Changing an antibody Fv against a helix-hairpin-helix protein

Our target is a helix-hairpin-helix domain-containing protein from Prolixibacteraceae: MEAKGDDLTKLTGVGPKLAEILVEGGFTSYAEIAAASAEAIQKVLESAGSRYASKDPAPWIEEAKGLA

Our starting Fv, with heavy (H:) and light (L:) chains each numbered sequentially, is: VH: QVQLQQSGAELVKPGASVKLSCKASGYTFTSYFMQWVKQRPGQGLEWIGEINPKNGITNYNQKFKGKATLTVDTSSSTAYMQLSSLTSEDSAVYYCANGNTALFYWGQGTTLTVSS VL: DVVMTQTPLSLPVSLGDQASISCRSSQSDDDDEENIGLHWYLQKPGQSPKLLIYKVSNRDSGVPDRFSGSGSGTDFTLKISRVEAEDLGVYFCSQNLVKSITFGGGTKLEIK

Folding the sequences together gives this model.
Amino acid sequence: MEAKGDDLTKLTGVGPKLAEILVEGGFTSYAEIAAASAEAIQKVLESAGSRYASKDPAPWIEEAKGLA
Amino acid sequence: QVQLQQSGAELVKPGASVKLSCKASGYTFTSYFMQWVKQRPGQGLEWIGEINPKNGITNYNQKFKGKATLTVDTSSSTAYMQLSSLTSEDSAVYYCANGNTALFYWGQGTTLTVSS
Amino acid sequence: DVVMTQTPLSLPVSLGDQASISCRSSQSDDDDEENIGLHWYLQKPGQSPKLLIYKVSNRDSGVPDRFSGSGSGTDFTLKISRVEAEDLGVYFCSQNLVKSITFGGGTKLEIK
Repeated sequence: MEAKGDDLTKLTGVGPKLAEILVEGGFTSYAEIAAASAEAIQKVLESAGSRYASKDPAPWIEEAKGLA
Repeated sequence: QVQLQQSGAELVKPGASVKLSCKASGYTFTSYFMQWVKQRPGQGLEWIGEINPKNGITNYNQKFKGKATLTVDTSSSTAYMQLSSLTSEDSAVYYCANGNTALFYWGQGTTLTVSS
Repeated sequence: DVVMTQTPLSLPVSLGDQASISCRSSQSDDDDEENIGLHWYLQKPGQSPKLLIYKVSNRDSGVPDRFSGSGSGTDFTLKISRVEAEDLGVYFCSQNLVKSITFGGGTKLEIK
């Protein structure tokens, strides 16, 4: 009965591990990403470690608006 | 120019704790994670953990949870690593290095000798 | 838990030889092809490690073009087209993934 999410790997520059990071951070759908602040997503990225901390979520937010 | 200046060599007894420091200059301290790496004599590199100076978030190699504690003081651009309950297995050179993807700049290393 | 297997452990060469060092990861790195977390370091005798190549194939500033990196997925290679004396030392690969960095065991490049 778990809510299904969207396939976040369709966002440009989001591979399987980054998609997992976003889902674990509470961003499971294009609608949730589209409505998010860049700051909220950036906190999730910073918690995932140094490799992901510098990625810019703004393009994903704009792309998700088109997919939602 | 980027510099990471580490504290001097330490000679300590088993069971003690030690706090090693890494002072950064030549870049914006809060823009990059500080990484810590262990190297025992004649051996390879072992990642201990990292700290984000911007917000204090840390990630540790599971092997070093409970052994190492990473902190920063942003006012002095200095990162610290405390090693606790020292044993002879902790005798090594310890490096700090900065980087978000790769470890771009490395300190000179601090030699820790744990001797009874 | 990522395991990085580096081969060979020791690589004896003559100056001018071509050298090839392999790094294999237990975990594929195909998350973001522009930001693959696979890097190479050189530690010369008595020195700290120094970044050589980052993100598989990008040479750090000042690294000669005789060094090249390649690979994808789990299999990565560092090549030195013509070994010089300044190239001797221990080479380490590393993989930076989620909340972890793992180093390979090292390859000592040394004179025959």

Every structure and binding effect here is a computer prediction, not a measurement.

We begin with L:N35D+L:L97G. In CDR-L1, L:N35 hydrogen-bonds through its backbone to R51 (unprefixed residues are the target's), while L:L97 in CDR-L3 grazes R51 and Y52. The mutant's predicted affinity comes out ahead of the start, so it becomes the reference, the design we build on. L:D35 adds a salt bridge to K55, a plausible reason, though we cannot separate the two changes.

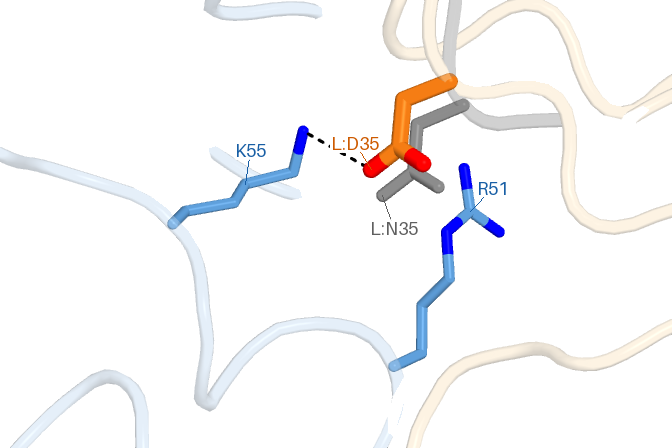
Here is L:N35D beside R51 and K55, with the old side chain gray, the new orange and target residues blue. Each close-up shows one of several predicted models, with close polar atoms joined by dashes; the text goes by what most predictions agree on, which may be fewer bonds.

Now L:D35E lengthens the aspartate that contacts R51 and K55. Computed affinity drops relative to the reference. The backbone bond survives but the salt bridge does not, suggesting that reach matters as well as charge.

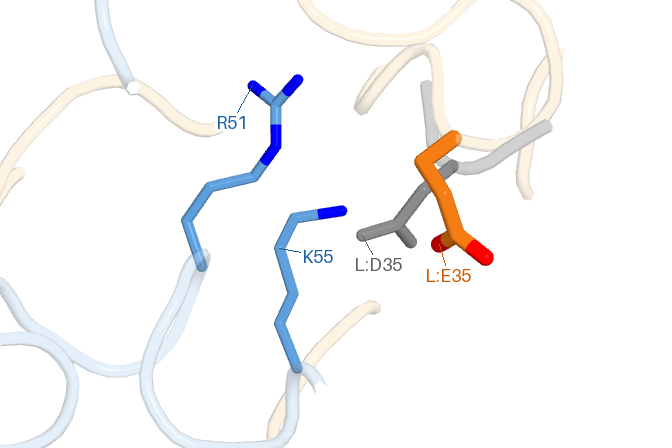
L:D35E is shown with R51 and K55.

Take H:K54N+L:D35Y+L:N96D. H:K54 in CDR-H2 pairs with E46, L:D35 with K55, and the backbone of L:N96 bonds to R51. In the model, this mutant holds the target less firmly. Both new light-chain residues rest against R51, but the bridges to E46 and K55 vanish, which probably outweighs that packing.

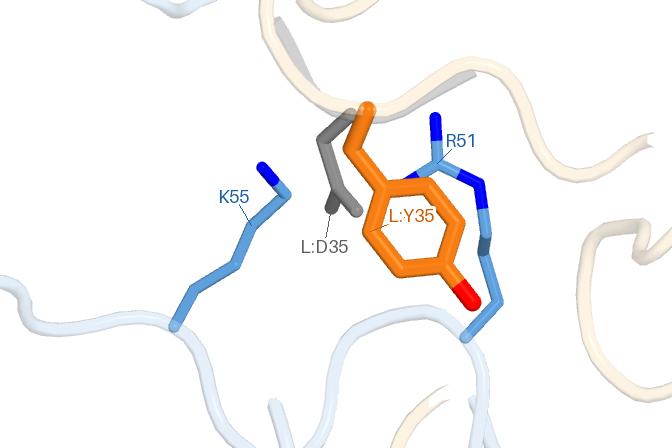
L:D35Y appears beside R51 and K55.

Next comes H:F33Y+L:N96D+L:G97E. H:F33 in CDR-H1 lies against G49, S50 and A53, L:N96 bonds to R51, and L:G97 skims R51 and Y52. Predicted engagement with the target fades. Yet H:Y33 adds hydrogen bonds to the backbone of E46 and G49, and L:E97 pairs with K17. A bond from H:N100 to S54 goes, but the contacts offer no clear explanation.

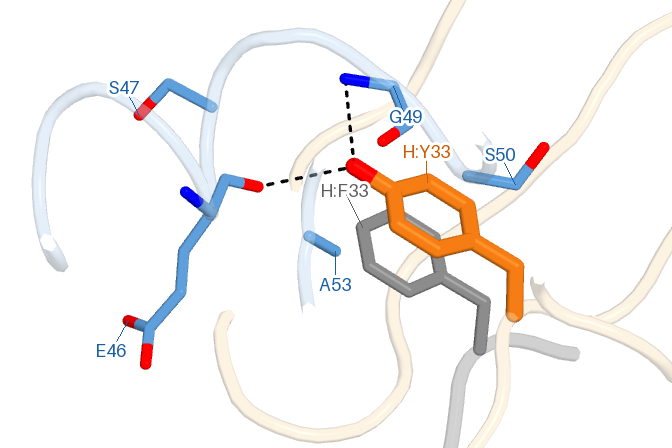
H:F33Y sits among E46, S47, G49, S50 and A53.

H:F33Y+L:V98P repeats the tyrosine and replaces a CDR-L3 valine lying against I21 and Y52. We would expect this mutant to bind more weakly than the reference. The tyrosine again reaches the E46 backbone, and the proline keeps the valine's contacts and adds K17. Tyrosine is the common suspect in these two mutants, but it is never tested alone.

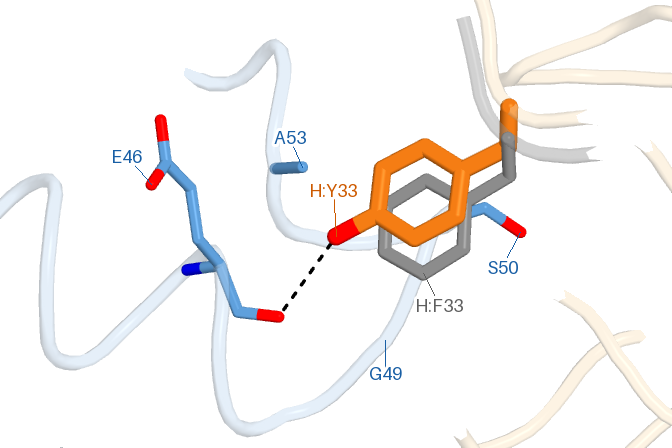
H:F33Y is drawn with E46, G49, S50 and A53.

Over in CDR-H3, consider H:G99S+H:F104E. The glycine only brushes S50, and the phenylalanine has no lasting target contact. Predicted affinity comes out ahead, and both changes enter the reference. Neither gains a contact, and H:N100 loses its bond to S54, so the contacts leave this gain unexplained.

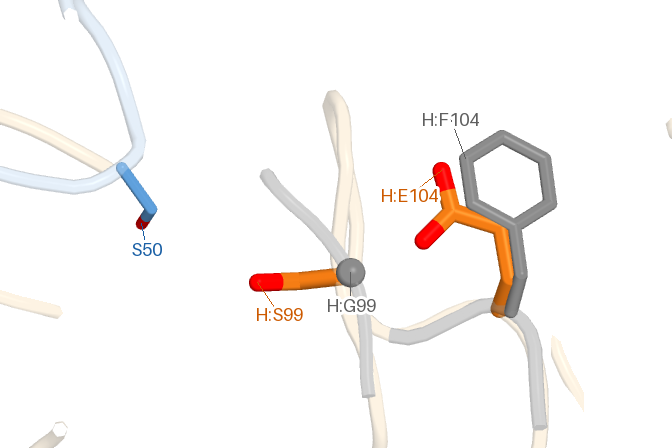
H:G99S+H:F104E is shown with S50.

H:E50S shortens a CDR-H2 glutamate that hydrogen-bonds to the side chain and backbone of S50. Computed affinity falls far below the reference. The serine makes no sustained contact, and L:K99 loses its backbone bond to A48. Serine is probably too short to hold this target loop in place.

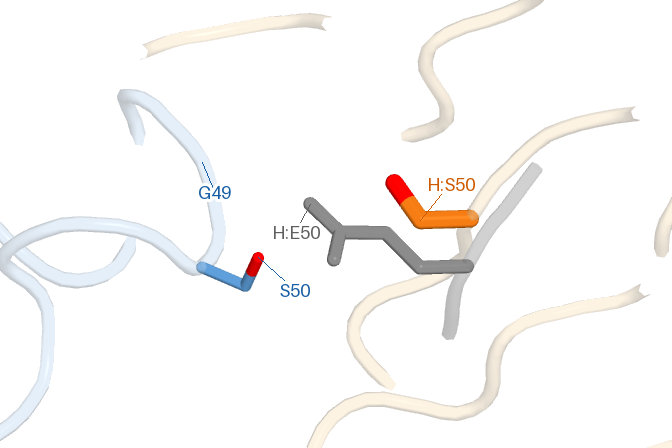
H:E50S appears beside G49 and S50.

Nearby, H:N52L replaces an asparagine with no regular partner on the target. With it, the modelled binder holds on more firmly, so we keep the change. The leucine settles against E46, and H:I57 now does too. The likely benefit is nonpolar packing along that glutamate's carbon stem.

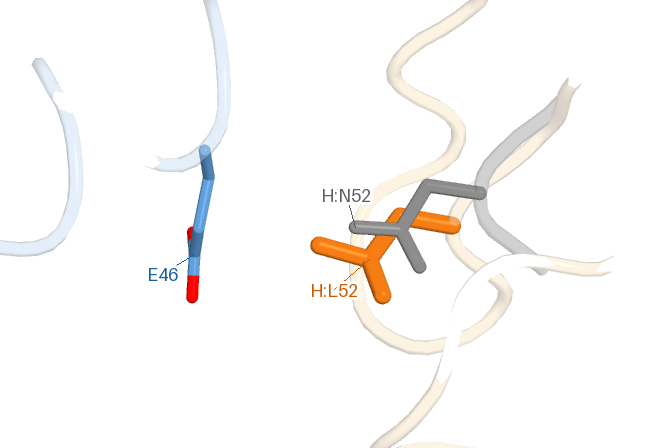
H:N52L is drawn with E46.

What about L:D32Q+L:I101Q? The aspartate rests on G13, and the isoleucine grazes S50. Predicted engagement remains about steady, and the reference stands. Each glutamine touches what its predecessor did, suggesting that these positions are tolerant.

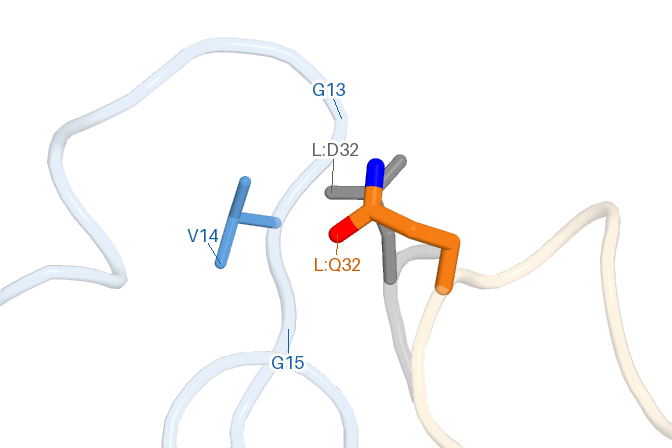
L:D32Q is shown near G13, V14 and G15.

H:E50N returns to the glutamate bonded to S50, this time with a neutral amide. We would expect much weaker binding than the reference has. Asparagine keeps the bond to the S50 side chain but misses its backbone, and H:N55 lets go of E46. Taken with the serine result, this points to a need for glutamate's length, its charge, or both.

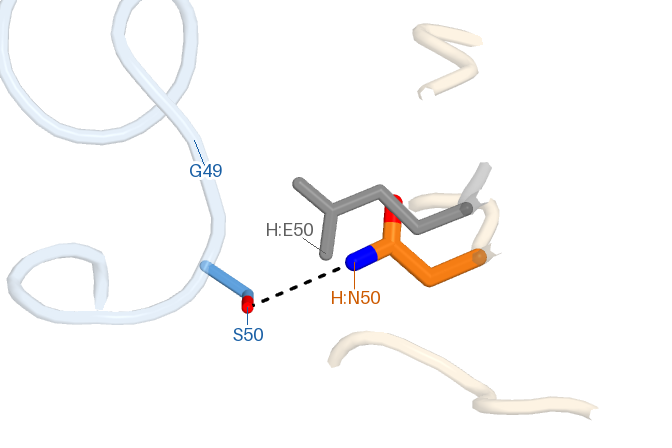
H:E50N appears with G49 and S50.

Now take H:N100G+L:D31F+L:K99R. H:N100 skims S50 and S54, and L:K99 contacts A48. L:D31 nestles against G15, K17 and L18, bonding to Y52 and the backbone of K17 and L18. Predicted affinity comes out about even, so we carry nothing forward. The phenylalanine disengages, but L:D30 steps in at G15 and K17, while L:R99 adds a salt bridge to E24 and a bond to the S47 backbone. Gains and losses may cancel.

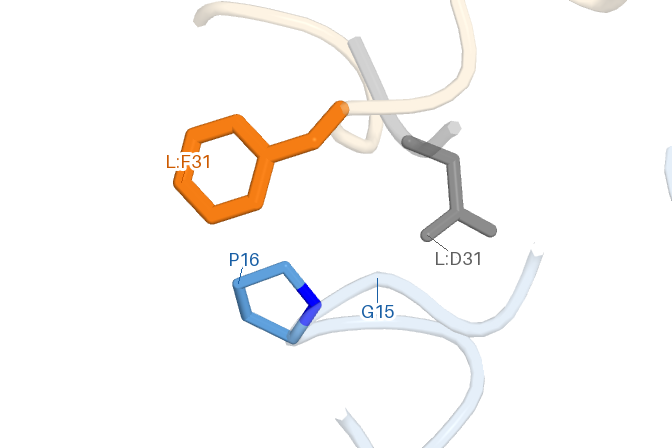
L:D31F is shown near G15 and P16, with the old binder laid onto the new pose.

In H:I57V+L:D30F+L:I101L, the heavy-chain isoleucine starts against E46 and S47, while L:D30 brushes K17 and R51 and L:I101 brushes S50. Computed affinity roughly matches the reference, which we retain. The valine makes only glancing contact and the other two make none that lasts, so the lost contacts seem to contribute little.

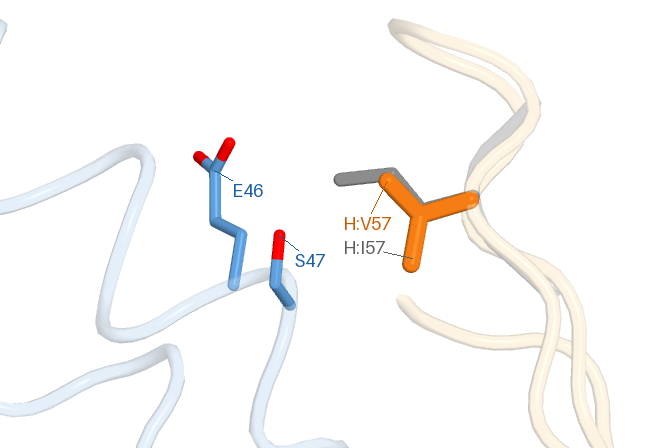
H:I57V is drawn with E46 and S47.

H:S99G+L:D32G restores a glycine at the edge of S50 and removes the side chain resting on G13. The modelled binder holds about as firmly, leaving the reference unchanged. The G13 contact disappears, apparently at little cost. This hints that H:F104E drove the earlier gain, though no mutant isolates it.

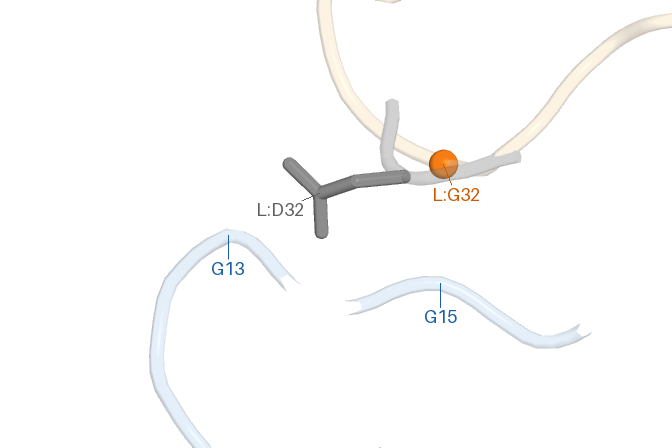
L:D32G appears near G13 and G15.

H:N59S+L:I36T alters residues in faint contact, the first with S47, A48 and G49, the second with R51. Predicted engagement stays roughly level, and we adopt neither change. The serine loses touch and the threonine still skims R51, so neither old side chain appears essential.

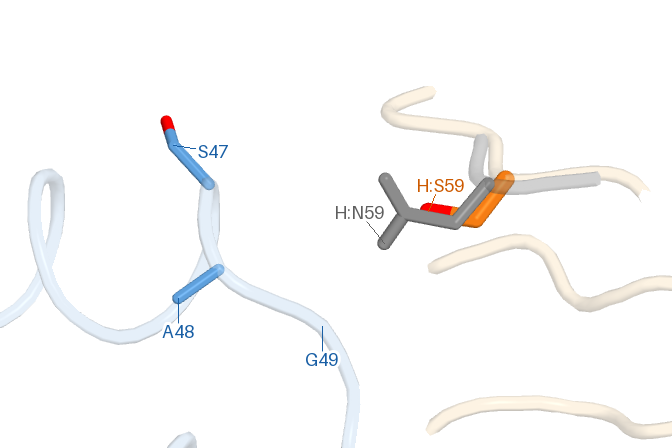
H:N59S is shown with S47, A48 and G49.

With H:N55L+H:I57S, we replace an asparagine bonded to E46 and the isoleucine lying on E46 and S47. We would expect weaker binding than the reference has. Leucine touches E46 but cannot make that hydrogen bond, and serine falls out of contact. Either loss could be responsible.

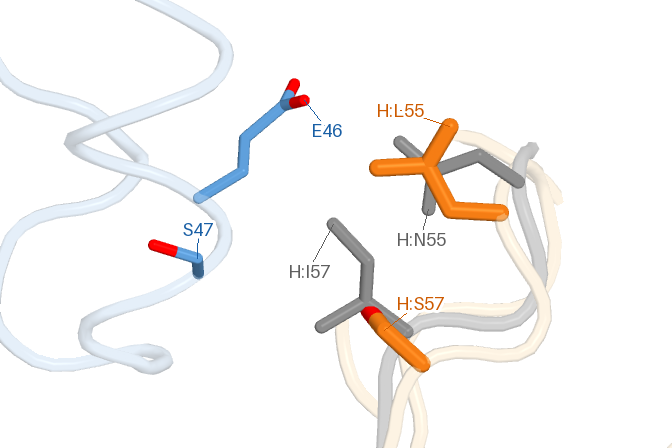
H:N55L+H:I57S is drawn beside E46 and S47.

Consider H:T101N+L:D32N+L:I36K. H:T101 in CDR-H3 has no persistent contact, L:D32 rests on G13, and L:I36 grazes R51. Predicted affinity comes out ahead, and all three changes are kept. H:N101 makes a backbone-to-backbone bond with S50 and leans on R51, while the changed light-chain residues touch what they did before. That makes H:N101 a plausible, unproven cause. Curiously, H:E50 loses its bonds to S50, so those bonds may not be the whole reason glutamate matters.

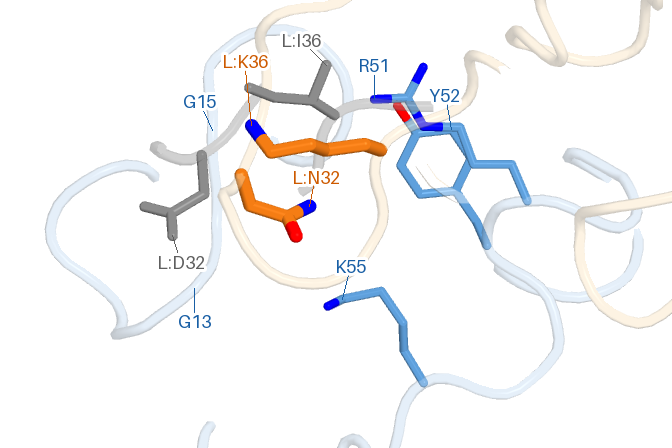
L:D32N+L:I36K appears with G13, G15, R51, Y52 and K55.

That mutant is our best overall, predicted to bind far better than the start. It carries H:N52L+H:G99S+H:T101N+H:F104E+L:D32N+L:N35D+L:I36K+L:L97G, and its sequence is: VH: QVQLQQSGAELVKPGASVKLSCKASGYTFTSYFMQWVKQRPGQGLEWIGEILPKNGITNYNQKFKGKATLTVDTSSSTAYMQLSSLTSEDSAVYYCANSNNALEYWGQGTTLTVSS VL: DVVMTQTPLSLPVSLGDQASISCRSSQSDDDNEEDKGLHWYLQKPGQSPKLLIYKVSNRDSGVPDRFSGSGSGTDFTLKISRVEAEDLGVYFCSQNGVKSITFGGGTKLEIK

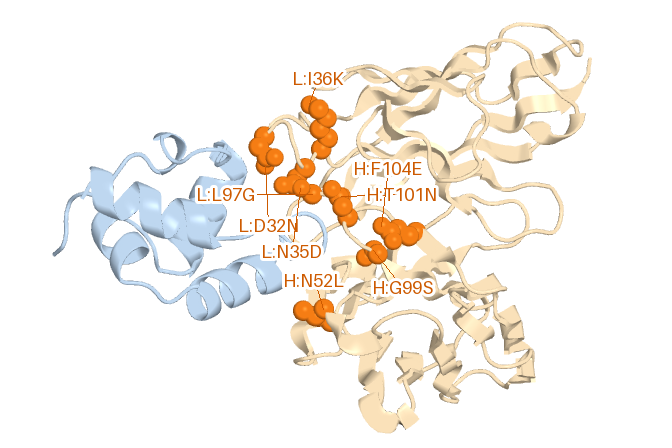
The whole final complex shows the target in pale blue, the binder in pale orange and side chains differing from the start as orange spheres.

So what does this target want? The predictions favor a binder that surrounds the loop from G49 to K55, with H:F33 lying against it, H:Q35 and L:N96 hydrogen-bonding to S50, and aspartates at L:29 and L:35 meeting R51 and K55. Single changes make the clearest case for glutamate at H:50, aspartate over glutamate at L:35, and leucine at H:52. Around the helix residue E46, the favored arrangement combines that leucine's packing with a positive H:K54 and a hydrogen-bonding H:N55. H:N101 and H:E104 belong to favored combinations, though neither is tested alone.

The predictions tolerate variety at L:32 and L:101. They disfavor shorter neutral residues at H:50, combinations containing H:F33Y or L:N96D, and changes that give up the polar contacts with E46 or K55, even when new packing appears in exchange.